# Side-chain swaps in a minibinder against ribosomal protein uS10

The target is uS10, a protein of the small ribosomal subunit, from the Parcubacteria group. Its site comprises a helix, neighboring strands and the loops around them.

Target sequence: MESAHRLRIRVRAYEHGVLDGATKQIIDVAARHNAEVIGPVPLPIDIKKYTVNRAAFIDKDSREQFEMRIHKRMIDILNPAPKVIEALTNIDLPSGVSIDVKMM

Starting minibinder, 67 residues: DEEDSEFSADVQQMPLRIFLAIIAAKYMGDKEFAKKVLKKLKKKYGNNEEYKKLAKEYKKEFIEILQ

Backbone model:
Amino acid sequence: MESAHRLRIRVRAYEHGVLDGATKQIIDVAARHNAEVIGPVPLPIDIKKYTVNRAAFIDKDSREQFEMRIHKRMIDILNPAPKVIEALTNIDLPSGVSIDVKMM
Amino acid sequence: DEEDSEFSADVQQMPLRIFLAIIAAKYMGDKEFAKKVLKKLKKKYGNNEEYKKLAKEYKKEFIEILQ
């Protein structure tokens, strides 16, 4: 008896346009191979703050801060066939996206 | 300026392809595909510090696939 499996894919990017494009590529691949897909599910945004110290900065209240937002989506592919895994491995993703995968 | 050097396709796709190869071998029984993928990655990224870290962390899986 074969166990049920779920491939969980988490996609992250600084620009949500890039994120949406990568997400669509993954979903299109899964759909082409007749895989059942759940998502994309938006996940909470991560915020990274950066402080730039100018050479003459003495007072920390005068520091400049920059904010970067990391947008995230989650996609589950149910019971993926081997061909789905192979197709996903061969996707050429655009620059600006990070992807994590886990089999559950 | 440069917003995404840590998100470059070469840097992000290498770990993704490693994990998908391990999944292919372990859960799908597709060792031949997994072997092909890991061989390509070793040739291209064998001197990369993140590749070395992952190859050490998943040493058992790498050995089983590449043998």

Every structure and effect described here is computed by prediction, not measured. Each step applies one or more swaps to the best design so far, and swapped residues always belong to the binder.

## Step 1. F19L, M28F and D30N

In helix 2, F19 grazes target V101 and M28 rests on P80, P82 and I85. Loop residue D30 lies near the like-charged target E86.

The variant is predicted to bind better, and all three swaps are kept. L19 settles against V101, F28 additionally reaches A81 and M103, and N30 hydrogen-bonds to E86. Fuller packing and relief of repulsion may both contribute.

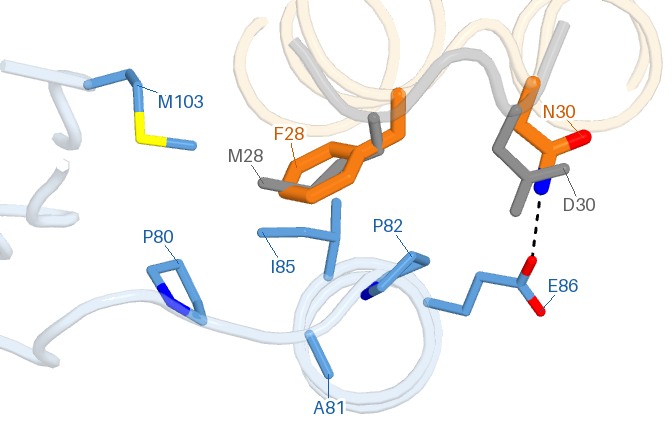
M28F and D30N, with old side chains gray, new ones orange, and target residues including P82, I85, E86 and M103 blue. Dashes in these pictures mark polar contacts in a single prediction; a bond that most other predictions lack is treated as absent in the text.

## Step 2. N47K

N47 sits in a loop and has no stable target contact. Predicted affinity is essentially unchanged, probably because lysine finds no partner either. The swap is not kept.

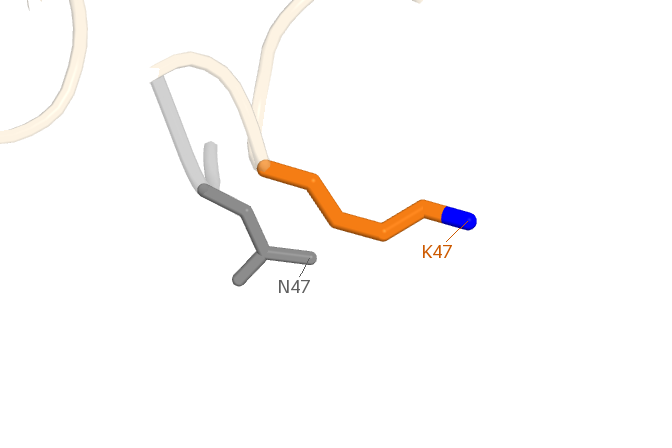
N47K, with no target residue near enough to draw.

## Step 3. S8P, F28T and F33L

Loop residue S8 brushes target S95, F28 covers the patch around P82, and F33 in helix 3 lies against E86 and T89.

Predicted binding is much weaker. Proline makes no lasting contact, T28 retains only P82 and I85, and L33 loses T89. Binder R17 also loses its salt bridge to target D92. Removing both aromatic rings plausibly leaves the target helix poorly covered.

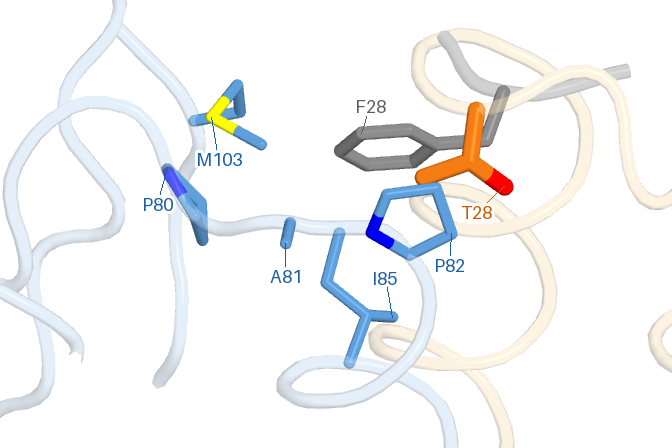
F28T beside target P80, A81, P82, I85 and M103.

## Step 4. L19I, L20N and F33L

L19 touches target V101, its helix 2 neighbor L20 nestles among I85, L88, T89 and V101, and F33 meets E86 and T89.

Predicted affinity falls sharply, and the binder cannot be reliably placed. Burying a polar amide at position 20 is a likely cost, though that swap is not isolated.

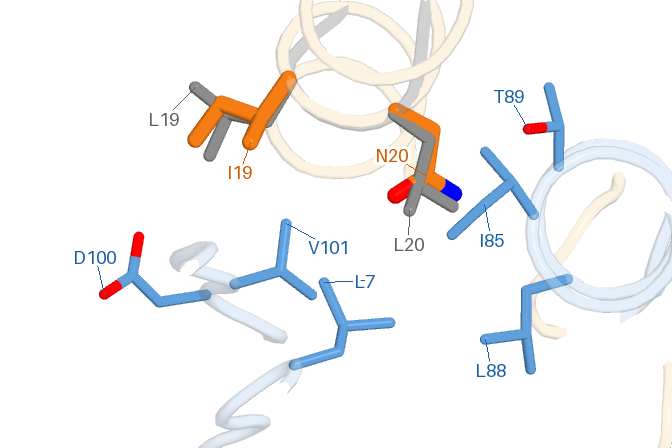
L20N and L19I, overlaid on the earlier pose, near target I85, L88, T89 and V101.

## Step 5. V37I

V37, in helix 3, leans on target T89. The swap is computed to be neutral and is set aside. Isoleucine touches the same residue, so its extra carbon seems to add little.

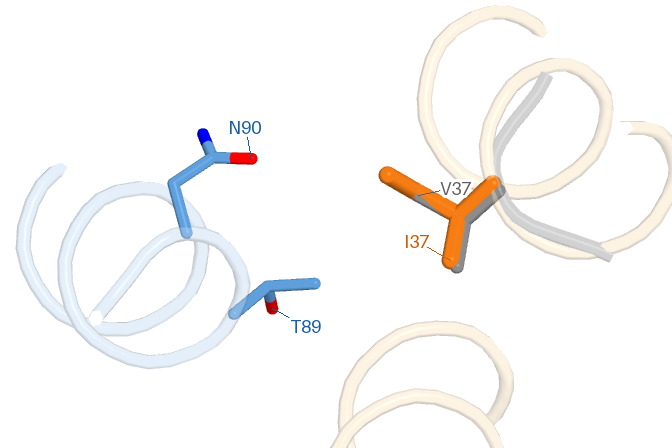
V37I beside target T89 and N90.

## Step 6. E6I, L16Y and I23M

E6 in helix 1 has no consistent partner. In helix 2, L16 contacts target I99 and V101, and I23 contacts I85 and M103.

This design is predicted to bind worse. I6 remains unengaged, Y16 trades V101 for L93 and a hydrogen bond to the I91 backbone, and M23 leaves I85 for more strand contacts. Binder Q13 loses its own bond to I91, suggesting that the bulky tyrosine displaces an existing interaction.

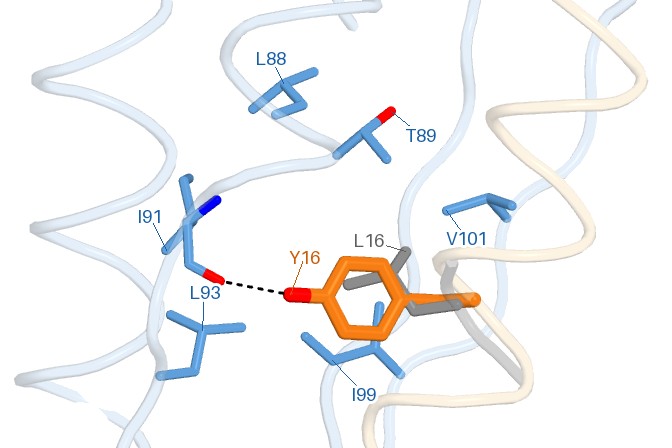
L16Y among target I91, L93, I99 and V101.

## Step 7. L16M, I23L and Y27M

Along helix 2, L16 meets target I99 and V101, I23 meets I85 and M103, and Y27 meets H5 and M103.

Predicted affinity falls. The new side chains keep those partners, but binder F28 loses A81 and M103, and the R17 salt bridge disappears. Shape may therefore matter as well as hydrophobicity, although the contacts single out no swap.

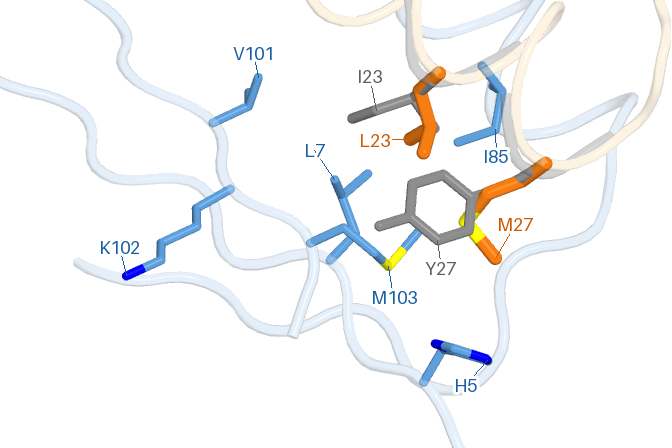
I23L and Y27M near target H5, I85 and M103.

## Step 8. L16K, F33L and V37L

L16 lies on target I99 and V101, while F33 and V37 share T89. The combination is computed to be highly unfavorable, and no dependable arrangement of the complex emerges. A charge on the nonpolar strand surface is a plausible cause, perhaps compounded by losing the F33 ring.

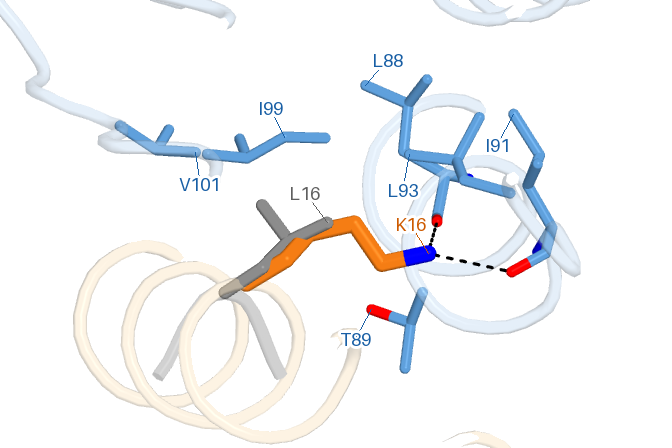
L16K with target L88, L93, I99 and V101.

## Step 9. L16N, L19N and F28S

The two leucines cover target I99 and V101 between them, and F28 spans the patch from P80 to M103.

Predicted binding is weaker. The binder shifts, with N16 touching only I99, N19 skimming V101 and S28 keeping only P82. Small polar side chains presumably bury too little of this hydrophobic surface.

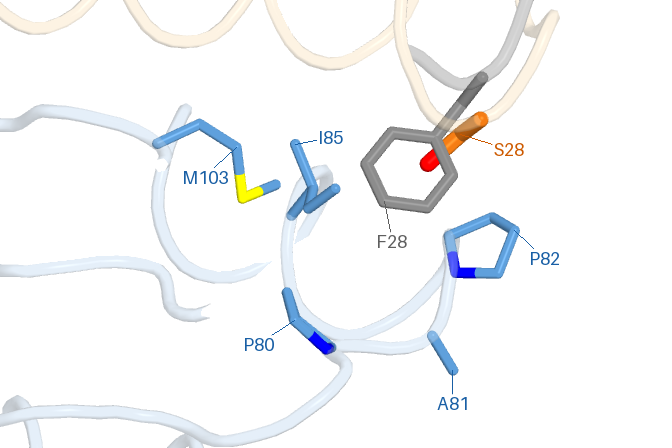
F28S facing target P80, P82, I85 and M103.

## Step 10. P15K

P15, in helix 2, makes no persistent target contact. Predicted affinity rises with this single swap, which joins those from step 1.

K15 hydrogen-bonds to the backbone of target I99. Binder E6 gains a salt bridge to target R12, and binder F7 gains contact with Y14 and a backbone bond to G96, although binder Q12 loses its bonds to G96 and V97. Proline lacks the amide hydrogen a helix needs, so its removal may help alongside the new bond.

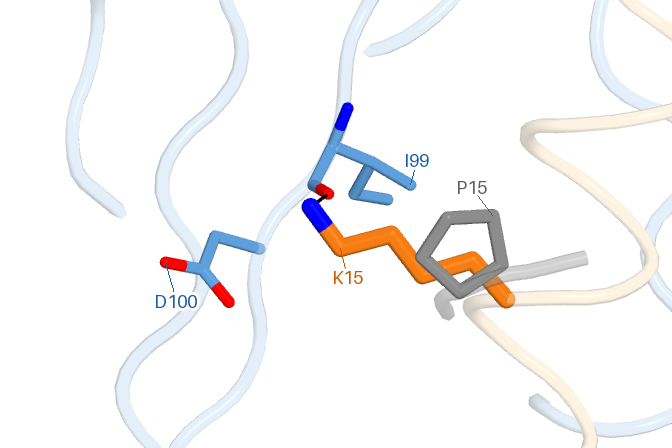
P15K beside target I99 and D100.

## Step 11. F7H, L19I and F33Q

F7, in helix 1, now rests on target Y14 and G96 through S98. L19 touches V101, and F33 touches E86 and T89.

The variant is predicted to bind far worse. I19 still reaches V101, but H7 disengages, Q33 only grazes E86, and binder E6 loses its salt bridge. The more polar replacements probably cannot reproduce the packing of the phenylalanines.

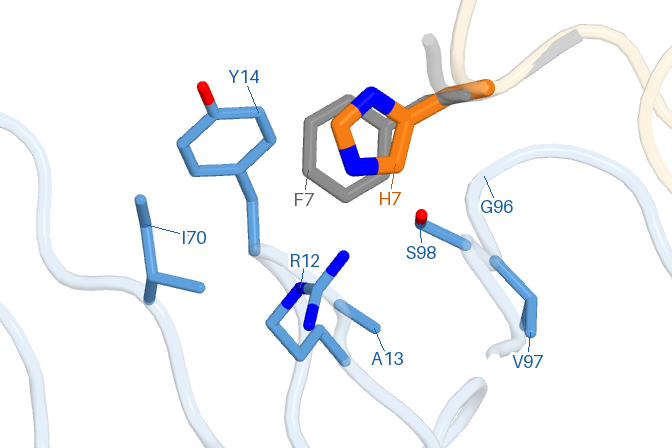
F7H near target Y14, G96, V97 and S98.

## Step 12. Q13S, F28A and V37P

Q13, in helix 2, hydrogen-bonds to target D92 and the L93 backbone. F28 covers P80, P82, I85 and M103, and V37 meets T89.

Together the swaps are computed to be unfavorable. S13 keeps the L93 bond, whereas A28 and P37 lose touch with the target. Alanine likely leaves a gap, and proline may distort helix 3.

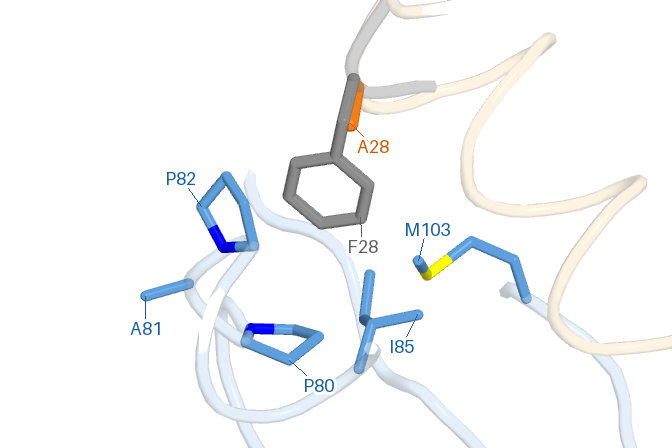
F28A opposite target P80, P82, I85 and M103.

## Step 13. K56R

K56, in helix 4, has no regular partner on the target. Predicted binding stays about the same, and the swap is dropped. Arginine preserves the charge and also stays unengaged, which probably explains the result.

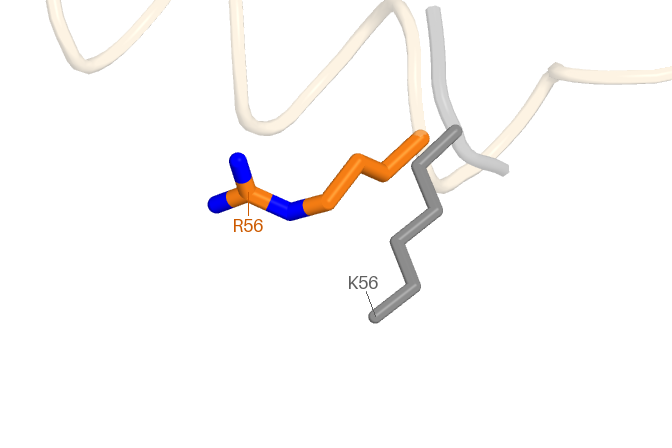
K56R, with no target residue within drawing range.

## Step 14. F7V, L19K and L20M

F7 lies against target Y14 and G96 through S98, L19 against V101, and L20 against L7, I85, L88 and T89.

Predicted affinity falls. M20 keeps its partners and adds V101, and K19 forms a salt bridge with D100, but V7 detaches. Binder E6, K15 and L16 also lose contacts with target R12 or I99. These losses apparently outweigh the new charge pair.

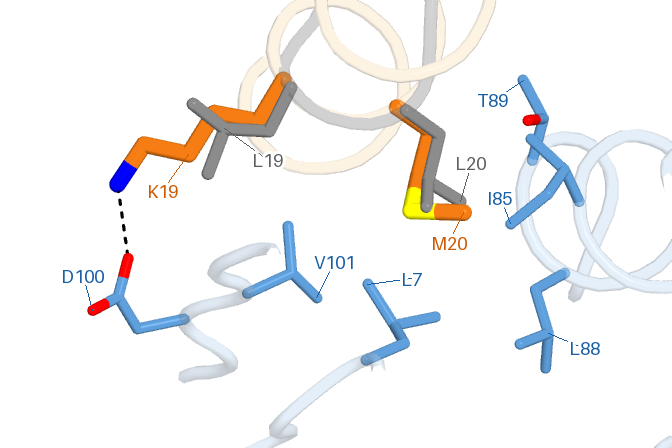
L20M and L19K near target I85, L88, D100 and V101.

## Step 15. D1N, Q13G and V37L

D1, at the binder's amino terminus, has no settled contact. Q13 bonds to target D92 and L93, and V37 touches T89.

Predicted binding is stronger, making this the best design so far. N1 stays free, G13 merely brushes L93, and L37 retains T89. Binder R17 gains a hydrogen bond to the target I91 backbone. Shortening residue 13 may give R17 room, since the same bond appears with Q13S in step 12, but no swap can be credited alone.

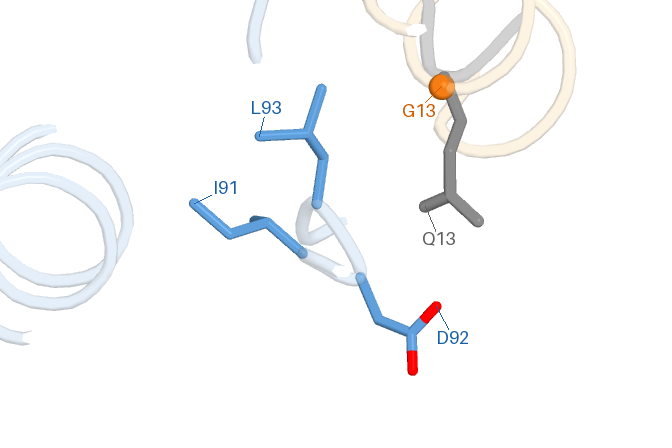
Q13G beside target I91, D92 and L93.

## Step 16. E3F, L16Q and L20K

E3 in helix 1 lacks a stable partner. L16 rests on target L93 and I99, and L20 on I85, L88 and T89.

Predicted affinity falls steeply, leaving the binder's placement uncertain. As in steps 4 and 8, the likely problem is stripping water from polar or charged groups at a hydrophobic center.

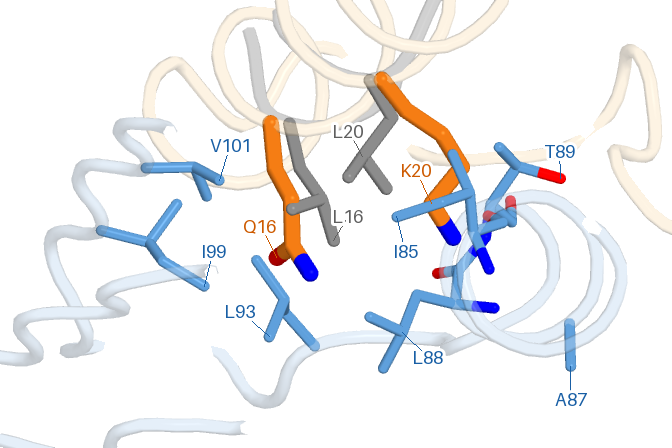
L20K and L16Q, overlaid on the earlier pose, among target I85, L88, L93 and I99.

## Step 17. A9L, L16Y and F33Y

A9, early in helix 2, touches target S95. L16 meets L93 and I99, and F33 meets E86 and T89.

This design is predicted to bind much worse. L9 moves onto G96 and V97, Y16 hydrogen-bonds to the L88 backbone, and Y33 bonds to T89. However, binder E6 and F7 lose their polar links to target R12, S98 and G96. The added bulk may push helix 1 out of position.

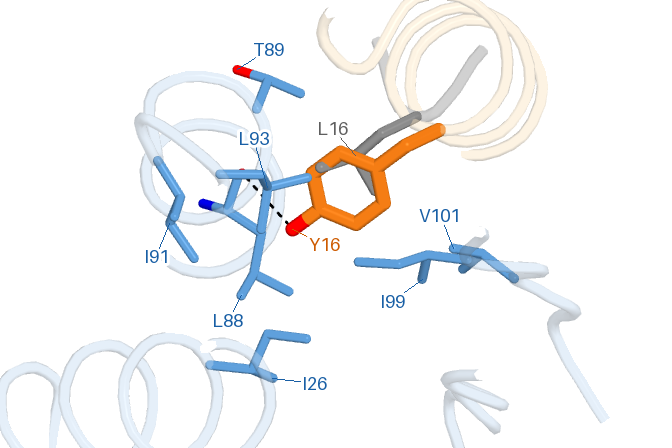
L16Y among target L88, L93, I99 and V101.

## The final design and what the predictions favor

The best design overall comes from step 15. It carries D1N, Q13G, P15K, F19L, M28F, D30N and V37L, and is predicted to bind far better than the start.

Final sequence: NEEDSEFSADVQGMKLRILLAIIAAKYFGNKEFAKKLLKKLKKKYGNNEEYKKLAKEYKKEFIEILQ

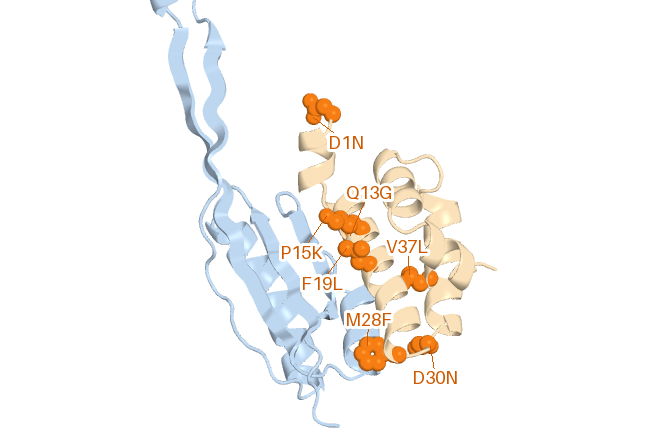
The final complex, with the target pale blue, the binder pale orange and side chains changed from the start as orange spheres.

The predictions favor a hydrophobic face on binder helix 2, with leucines at 16, 19 and 20, followed by I23, Y27 and a large aromatic residue at 28. Phenylalanines flank it, F7 against target Y14 and F33 against E86 and T89, while position 37 accepts valine, isoleucine or leucine.

Polar groups are favored at the rim, where binder E6 pairs with target R12, K15 with the I99 backbone, R17 with D92, and a neutral N30 with E86. Glycine is accommodated at 13.

Most of these preferences are inferred from combined swaps, and only P15K is isolated as a gain. Within that limit, the predictions favor avoiding proline at 15, polar or charged residues at 16 and 20, tyrosine at 16, an acid beside target E86, and loss of the phenylalanines at 7, 28 and 33.